The target is a bacterial isochorismatase-like domain-containing protein, or possibly one domain of it. Its binding site is mostly loops, with some helix and strand, and mixes nonpolar patches with charged side chains.

Target sequence: MTDLQPRSTAVVLIDLQHGILARELAPHPAAHVVANAARLTAAWRAAGATVVYVRVALGDIHTHVVDRPRARPDSFPANACDILPEAGMREGDFLVTKRQWGAFHATELDQILRRRGIRTIILGGVATNIGVETTARAAHDLGYDIVFAEDATSTLTADMHRFAFEQMFPTMGRVRSTDQLLAALPA

The binder is a nanobody, which starts as: AVQLQASGGGFVQPGGSLRLSCAASGFTIRNRAFGWFRQAPGKEREFVSYIGSIGGFTYYADSVKGRFTISRDNSKNTVYLQMNSLRAEDTATYYCAKIRGFGFYFPLIDVDYWGQGTQVTVSS

This is the structural model for those sequences.
Amino acid sequence: MTDLQPRSTAVVLIDLQHGILARELAPHPAAHVVANAARLTAAWRAAGATVVYVRVALGDIHTHVVDRPRARPDSFPANACDILPEAGMREGDFLVTKRQWGAFHATELDQILRRRGIRTIILGGVATNIGVETTARAAHDLGYDIVFAEDATSTLTADMHRFAFEQMFPTMGRVRSTDQLLAALPA
Amino acid sequence: AVQLQASGGGFVQPGGSLRLSCAASGFTIRNRAFGWFRQAPGKEREFVSYIGSIGGFTYYADSVKGRFTISRDNSKNTVYLQMNSLRAEDTATYYCAKIRGFGFYFPLIDVDYWGQGTQVTVSS
Repeated sequence: MTDLQPRSTAVVLIDLQHGILARELAPHPAAHVVANAARLTAAWRAAGATVVYVRVALGDIHTHVVDRPRARPDSFPANACDILPEAGMREGDFLVTKRQWGAFHATELDQILRRRGIRTIILGGVATNIGVETTARAAHDLGYDIVFAEDATSTLTADMHRFAFEQMFPTMGRVRSTDQLLAALPA
Repeated sequence: AVQLQASGGGFVQPGGSLRLSCAASGFTIRNRAFGWFRQAPGKEREFVSYIGSIGGFTYYADSVKGRFTISRDNSKNTVYLQMNSLRAEDTATYYCAKIRGFGFYFPLIDVDYWGQGTQVTVSS
């Protein structure tokens, strides 16, 4: 990992928000994902990396005709789209709001990253095979290098996570643990 | 064996308070979500309150919002429902439940395990 330069690297964390993290996650519990995200962003921010938290506007997501529709409550709790404080967002970090699975489509994410000279994205968050993977596939097509933080990522079932991390993500980028990404920083 | 044991019910006058407890055994409540439900005689069981796996996320039925507070103590492996400003219509058997859910963006109320009920009676 000695090729990662913090000033051309961004840490991008998908949907570490109250309304998403309130459910049971697998294989990594929400508390573990959040703790690892906080460790990762603290260290890479201190080294000069760009830090982006992405949230989804739960009330604005388009409804599709599907065989397994999402539950649609009459209202959302006021904090449902707020990033958990434990996720470690700080003043000066970027907050990007999306209204769909992918973090790039119709958002300022690409503009933020290009203006700051970012070549590599460290990617994590929830859910592995939904918002994280959609974002990764778009980043791949846009020409970014990707490093997936495996233990700062989780989803609905262990099988969904395993398929993505074993079969798909190694073809799109590199897979590392939070500890490996912390060890990659210069002394 | 997995068990959820609800307790703390009783008789109370209108305007009074009660605190229900739901003690888990056979598993840890850490990183898991729970709900309270209630059923009055002759009525369907209805949702009361939800507490998420982390972050203090809570959600309430409109009929109890502002009067009831769900909480948890992971060290005691117990979920609580503080019920204030009780009304006659709050009379019901109260059940706690472990919630699994399938909704990605918002937890579906899909009960994994039901606790035994505890009776709450609000009458003059």

Numbering is sequential along each chain and follows no antibody scheme. The nanobody's binding loops are CDR1, CDR2 and CDR3. Every structure and effect described here comes from computational prediction, and none has been confirmed by experiment.

Problem: What does G55L/F106V, spanning CDR2 and CDR3, do to the starting design?

Solution: The pair is predicted to impair binding and is dropped. Binder Gly55 grazes target His18 and Leu84, while binder Phe106 rests against target Pro73 and Phe76. The variant cannot be placed reliably, so crowding by leucine and loss of aromatic packing are only possible explanations.

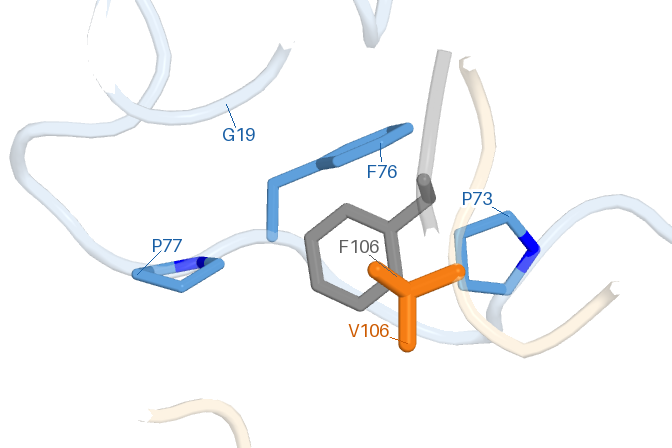
F106V is shown near target Pro73 and Phe76, with the old side chain gray, the new one orange and target residues blue. The close-ups each come from a single predicted structure, whose polar contacts are dashed; only those that persist from model to model count as bonds in the text.

Problem: How does I54S in CDR2 fare?

Solution: It is predicted to impair binding, so isoleucine stays. Binder Ile54 sits against target Leu21, Ala30, Ala31 and Leu84. The variant's pose is uncertain, but a small polar serine probably covers this nonpolar patch poorly.

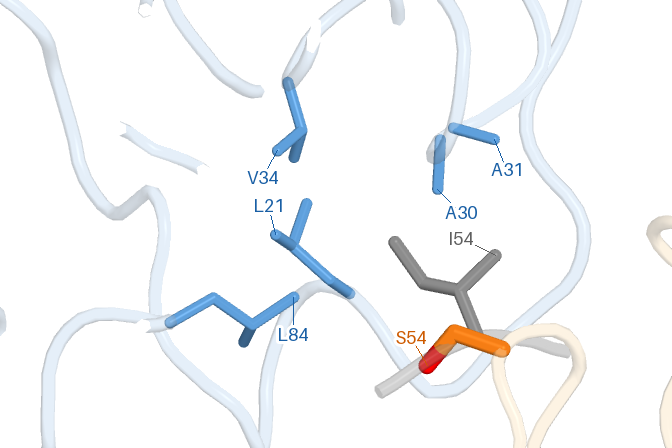
I54S is laid onto the earlier pose, beside target Leu21, Ala30, Ala31 and Leu84.

Problem: What follows from N31M/G103K, in CDR1 and CDR3?

Solution: Predicted binding is impaired, and neither change is kept. Binder Asn31 lies against target Pro29, and the backbone of binder Gly103 hydrogen-bonds to target Arg23. With two changes and no dependable pose, the cause remains open.

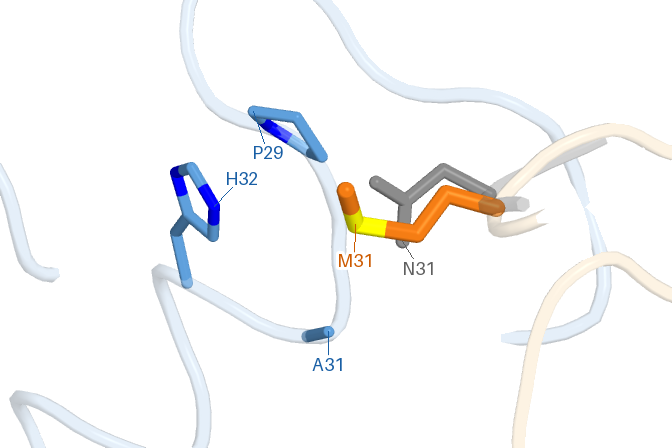
N31M appears with target Pro29, Ala31 and His32.

Problem: What is the effect of Y59V in CDR2?

Solution: This change is predicted to improve binding greatly and enters the working design. Tyrosine and valine both touch target Pro77, and a backbone hydrogen bond between binder Ser53 and target Ala22 is lost. These contacts do not explain the gain.

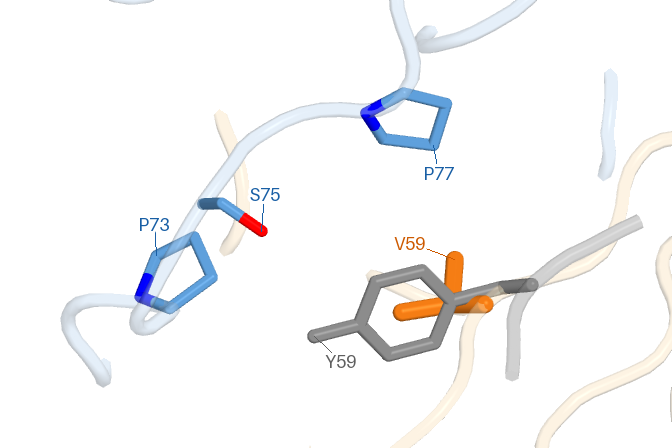
Y59V is drawn beside target Pro73, Ser75 and Pro77.

Problem: With Val59 in place, how does N31Y/F106M compare?

Solution: It is predicted to impair binding and is set aside. Binder Tyr31 keeps target Pro29, adds Ala31 and hydrogen-bonds to His32. Binder Phe106, which now only brushes target Arg70 and Ala71, gives way to a methionine against target Phe76. The added contacts leave the decline unexplained.

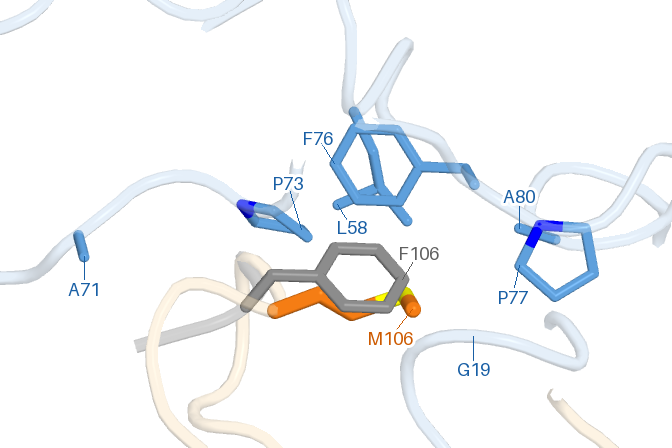
F106M is shown among target Ala71, Pro73, Phe76 and Pro77.

Problem: What happens with F57R in CDR2?

Solution: Arginine is predicted to impair binding severely, so phenylalanine remains. The ring of binder Phe57 lies across target His18, Gly19, Ala22, Pro77 and Ala80. No trustworthy pose emerges for the variant, but a flexible, charged chain seems a poor match for this largely nonpolar surface.

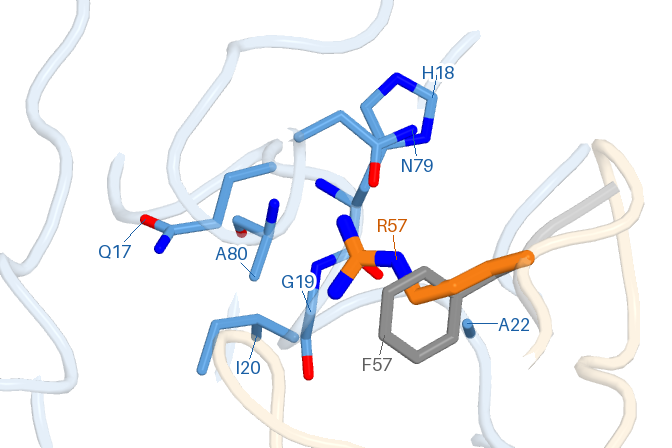
F57R is overlaid on the earlier pose, near target His18, Gly19, Ala22 and Ala80.

Problem: How does the working design respond to R100F in CDR3?

Solution: The change is predicted to impair binding greatly and is discarded. Binder Arg100 shares a backbone-to-backbone hydrogen bond with target Glu24, whereas phenylalanine only skims target Arg23 and Glu24. The swap may shift the loop, and it removes a positive charge near an acidic residue.

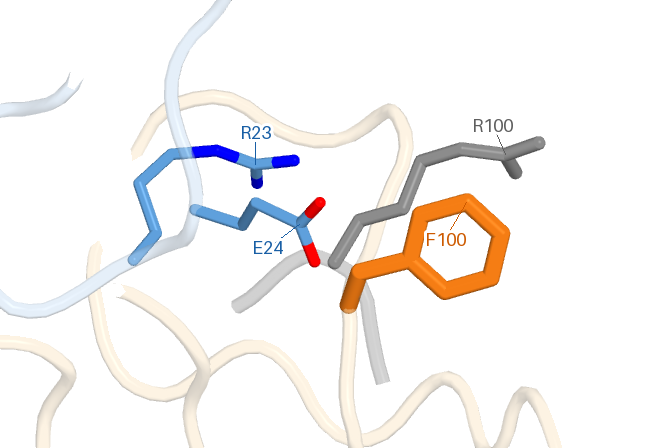
R100F appears beside target Arg23 and Glu24.

Problem: What does L108D do, further along CDR3?

Solution: It is predicted to improve binding and is carried forward. Leucine touches target Ala71; aspartate instead sits loosely by target Arg68 and Pro69, while binder Phe106 gains contact with target Val126. A negative charge may suit this arginine-bearing target loop, although no salt bridge appears.

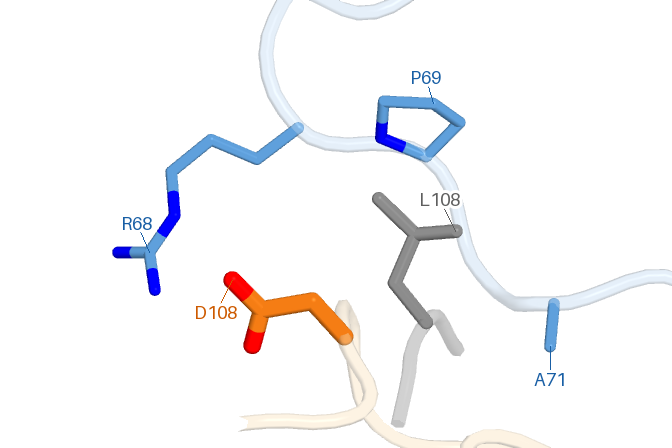
L108D is drawn with target Arg68, Pro69 and Ala71.

Problem: What comes of the neighbouring changes I109D/D110G?

Solution: Together they are predicted to improve binding, and both join the working design. Neither original residue contacts the target steadily, nor does the new glycine, but binder Asp109 forms a salt bridge with target Arg23. That pairing plausibly helps, though this trial cannot separate it from the change to glycine.

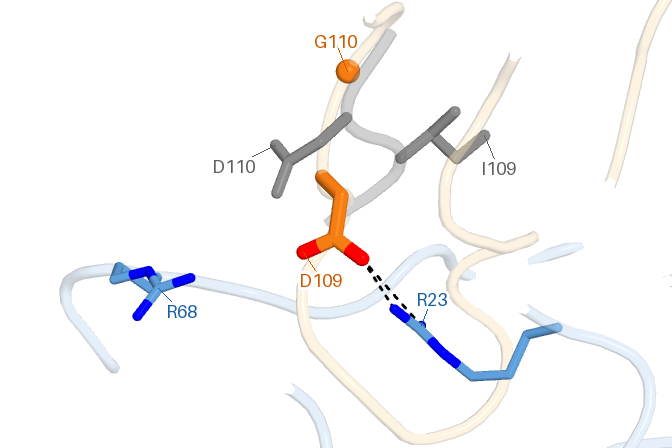
I109D/D110G is shown near target Arg23 and Arg68.

Problem: How does R32S in CDR1 fare?

Solution: Predicted binding is about unchanged, and arginine stays. Binder Arg32 forms a salt bridge with target Glu24, while serine makes no lasting contact. The bridge seems dispensable, perhaps because binder Lys98 also pairs with that glutamate.

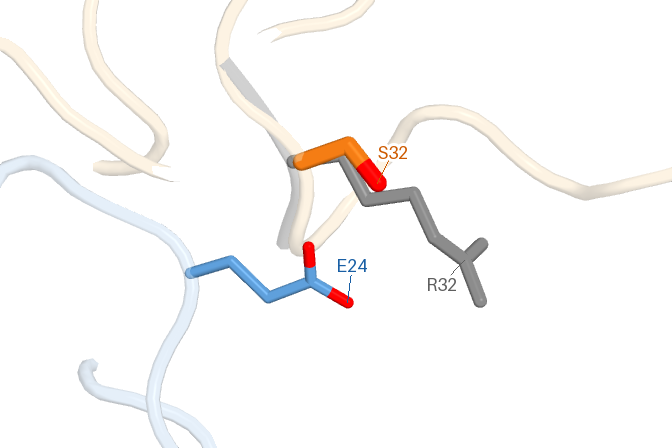
R32S appears with target Glu24.

Problem: What is the effect of F57Y/K98F, in CDR2 and CDR3?

Solution: The combination is predicted to impair binding sharply and is dropped. Binder Tyr57 retains most of the ring's contacts, losing target Asn79. Replacing binder Lys98 with phenylalanine breaks its salt bridge to target Glu24. The lost charge is a reasonable suspect, but neither change is tested alone.

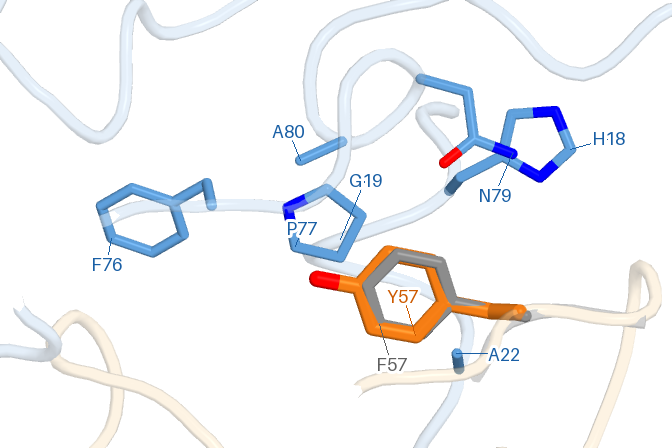
F57Y is drawn among target His18, Ala22, Pro77 and Asn79.

Problem: What happens when CDR3 takes G101E?

Solution: Glutamate is predicted to impair binding greatly, so glycine is retained. Binder Gly101 only grazes target Arg23; glutamate forms a salt bridge with target Arg70 and touches Leu156. However, binder Arg100 loses its backbone bond to target Glu24, and binder Ser53 and Ile54 lose some packing. Fitting a side chain here may displace nearby parts of the interface.

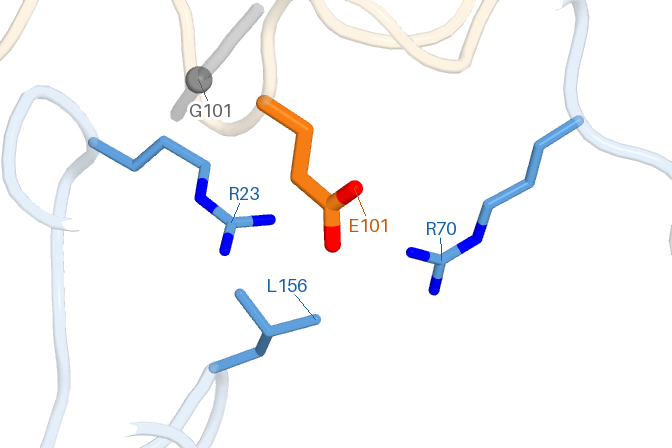
G101E is shown with target Arg23, Arg70 and Leu156.

Problem: How does F57H in CDR2 compare with the working design?

Solution: It is predicted to impair binding severely and is not kept. Histidine still meets target His18, Ala22 and Pro77 but loses Gly19, Asn79 and Ala80. As with arginine, the result suggests that this surface prefers a broad, nonpolar ring.

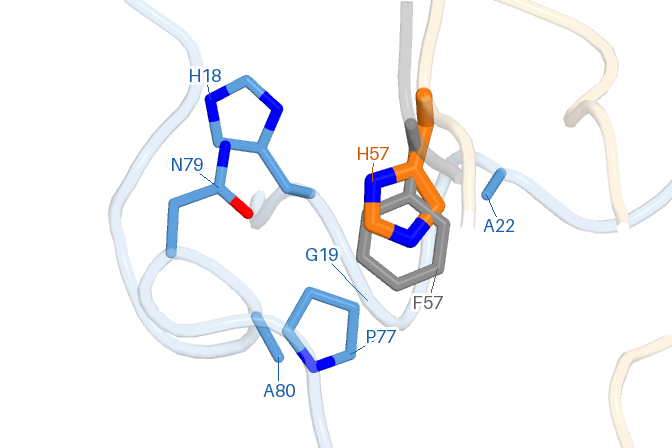
F57H appears among target His18, Gly19, Ala22, Pro77, Asn79 and Ala80.

Problem: What does R32K do in CDR1?

Solution: It leaves predicted binding much the same, and the working design stands. Lysine touches target Glu24 without arginine's salt bridge. Together with the serine trial, this suggests a tolerant position.

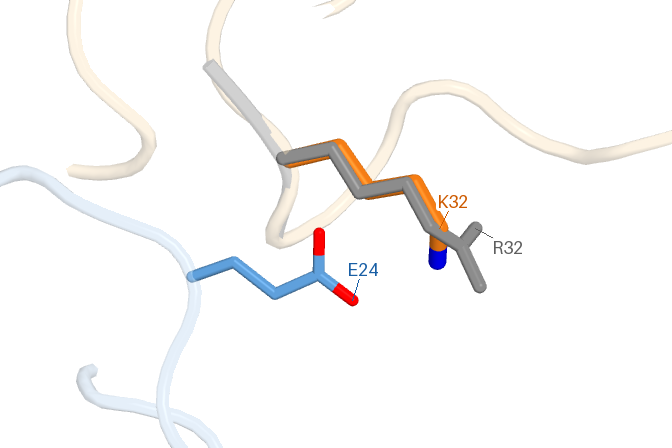
R32K is drawn beside target Glu24.

Problem: What follows from D108W in CDR3?

Solution: Tryptophan is predicted to impair binding, so aspartate stays. Binder Asp108 lightly touches target Pro69 and Arg70, whereas tryptophan leans on target Pro73. Other contacts form, but binder Arg100 and Gly103 lose their backbone bonds to target Glu24 and Ala71, respectively. Loop rearrangement or the missing negative charge may outweigh the additions.

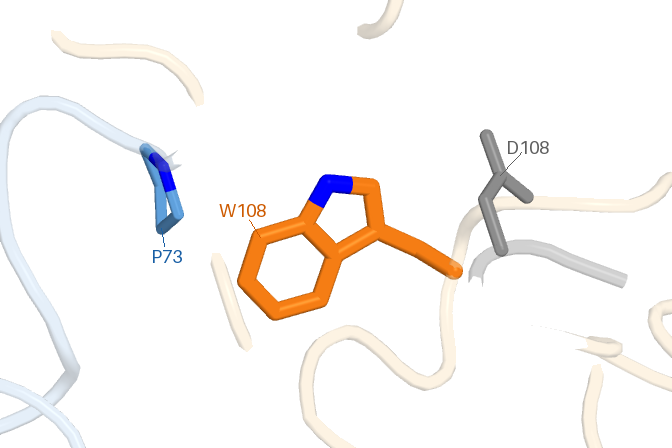
D108W is shown near target Pro73, with the old binder laid onto the new pose.

Problem: How does F57T/V59Y in CDR2 fare?

Solution: The pair is predicted to impair binding greatly and is discarded. Of the ring's former partners, binder Thr57 keeps only target Ala22. Binder Val59 just brushes target Pro77, while tyrosine contacts target Pro73 and Pro77 and hydrogen-bonds to the Ser75 backbone. Both changes may contribute, since other replacements of Phe57 fare badly and valine outperforms tyrosine when tested alone.

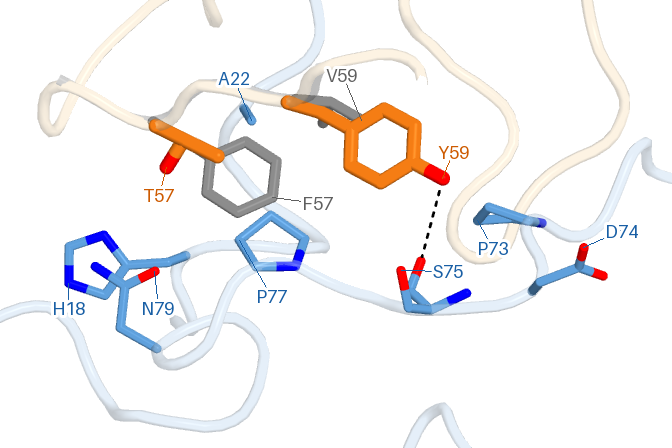
F57T/V59Y appears with target Ala22, Pro73, Ser75 and Pro77.

The best design of the series carries Y59V/L108D/I109D/D110G, which together are predicted to improve binding greatly over the start.

Its sequence is: AVQLQASGGGFVQPGGSLRLSCAASGFTIRNRAFGWFRQAPGKEREFVSYIGSIGGFTVYADSVKGRFTISRDNSKNTVYLQMNSLRAEDTATYYCAKIRGFGFYFPDDGVDYWGQGTQVTVSS

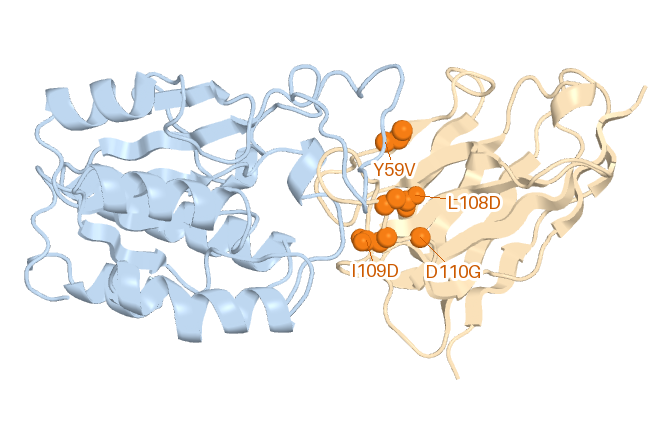
The whole final complex shows the target in pale blue and the binder in pale orange, with side chains that differ from the start as orange spheres.

Against this target, the predictions favor nonpolar packing from CDR2: binder Ile54 on the patch around target Leu21 and Leu84, binder Phe57 between target His18 and Pro77, and valine over tyrosine at binder position 59. In the final model, CDR3 adds an aromatic run, with binder Phe104 against target Phe76, binder Tyr105 against target Trp101 and binder Phe106 against target Ile130. No trial isolates these three rings, and the phenylalanines shift between models.

Around that packing, the predictions favor complementary charges: binder Lys98 and Arg100 near target Glu24, and aspartates at binder positions 108 and 109 near the target's arginines, the latter tested only alongside Gly110. Binder position 32 tolerates serine or lysine. The changes to avoid are polar replacements at binder positions 54 and 57, and CDR3 substitutions such as R100F, G101E and D108W, which cost the modelled backbone bond to target Glu24 even when they add contacts elsewhere.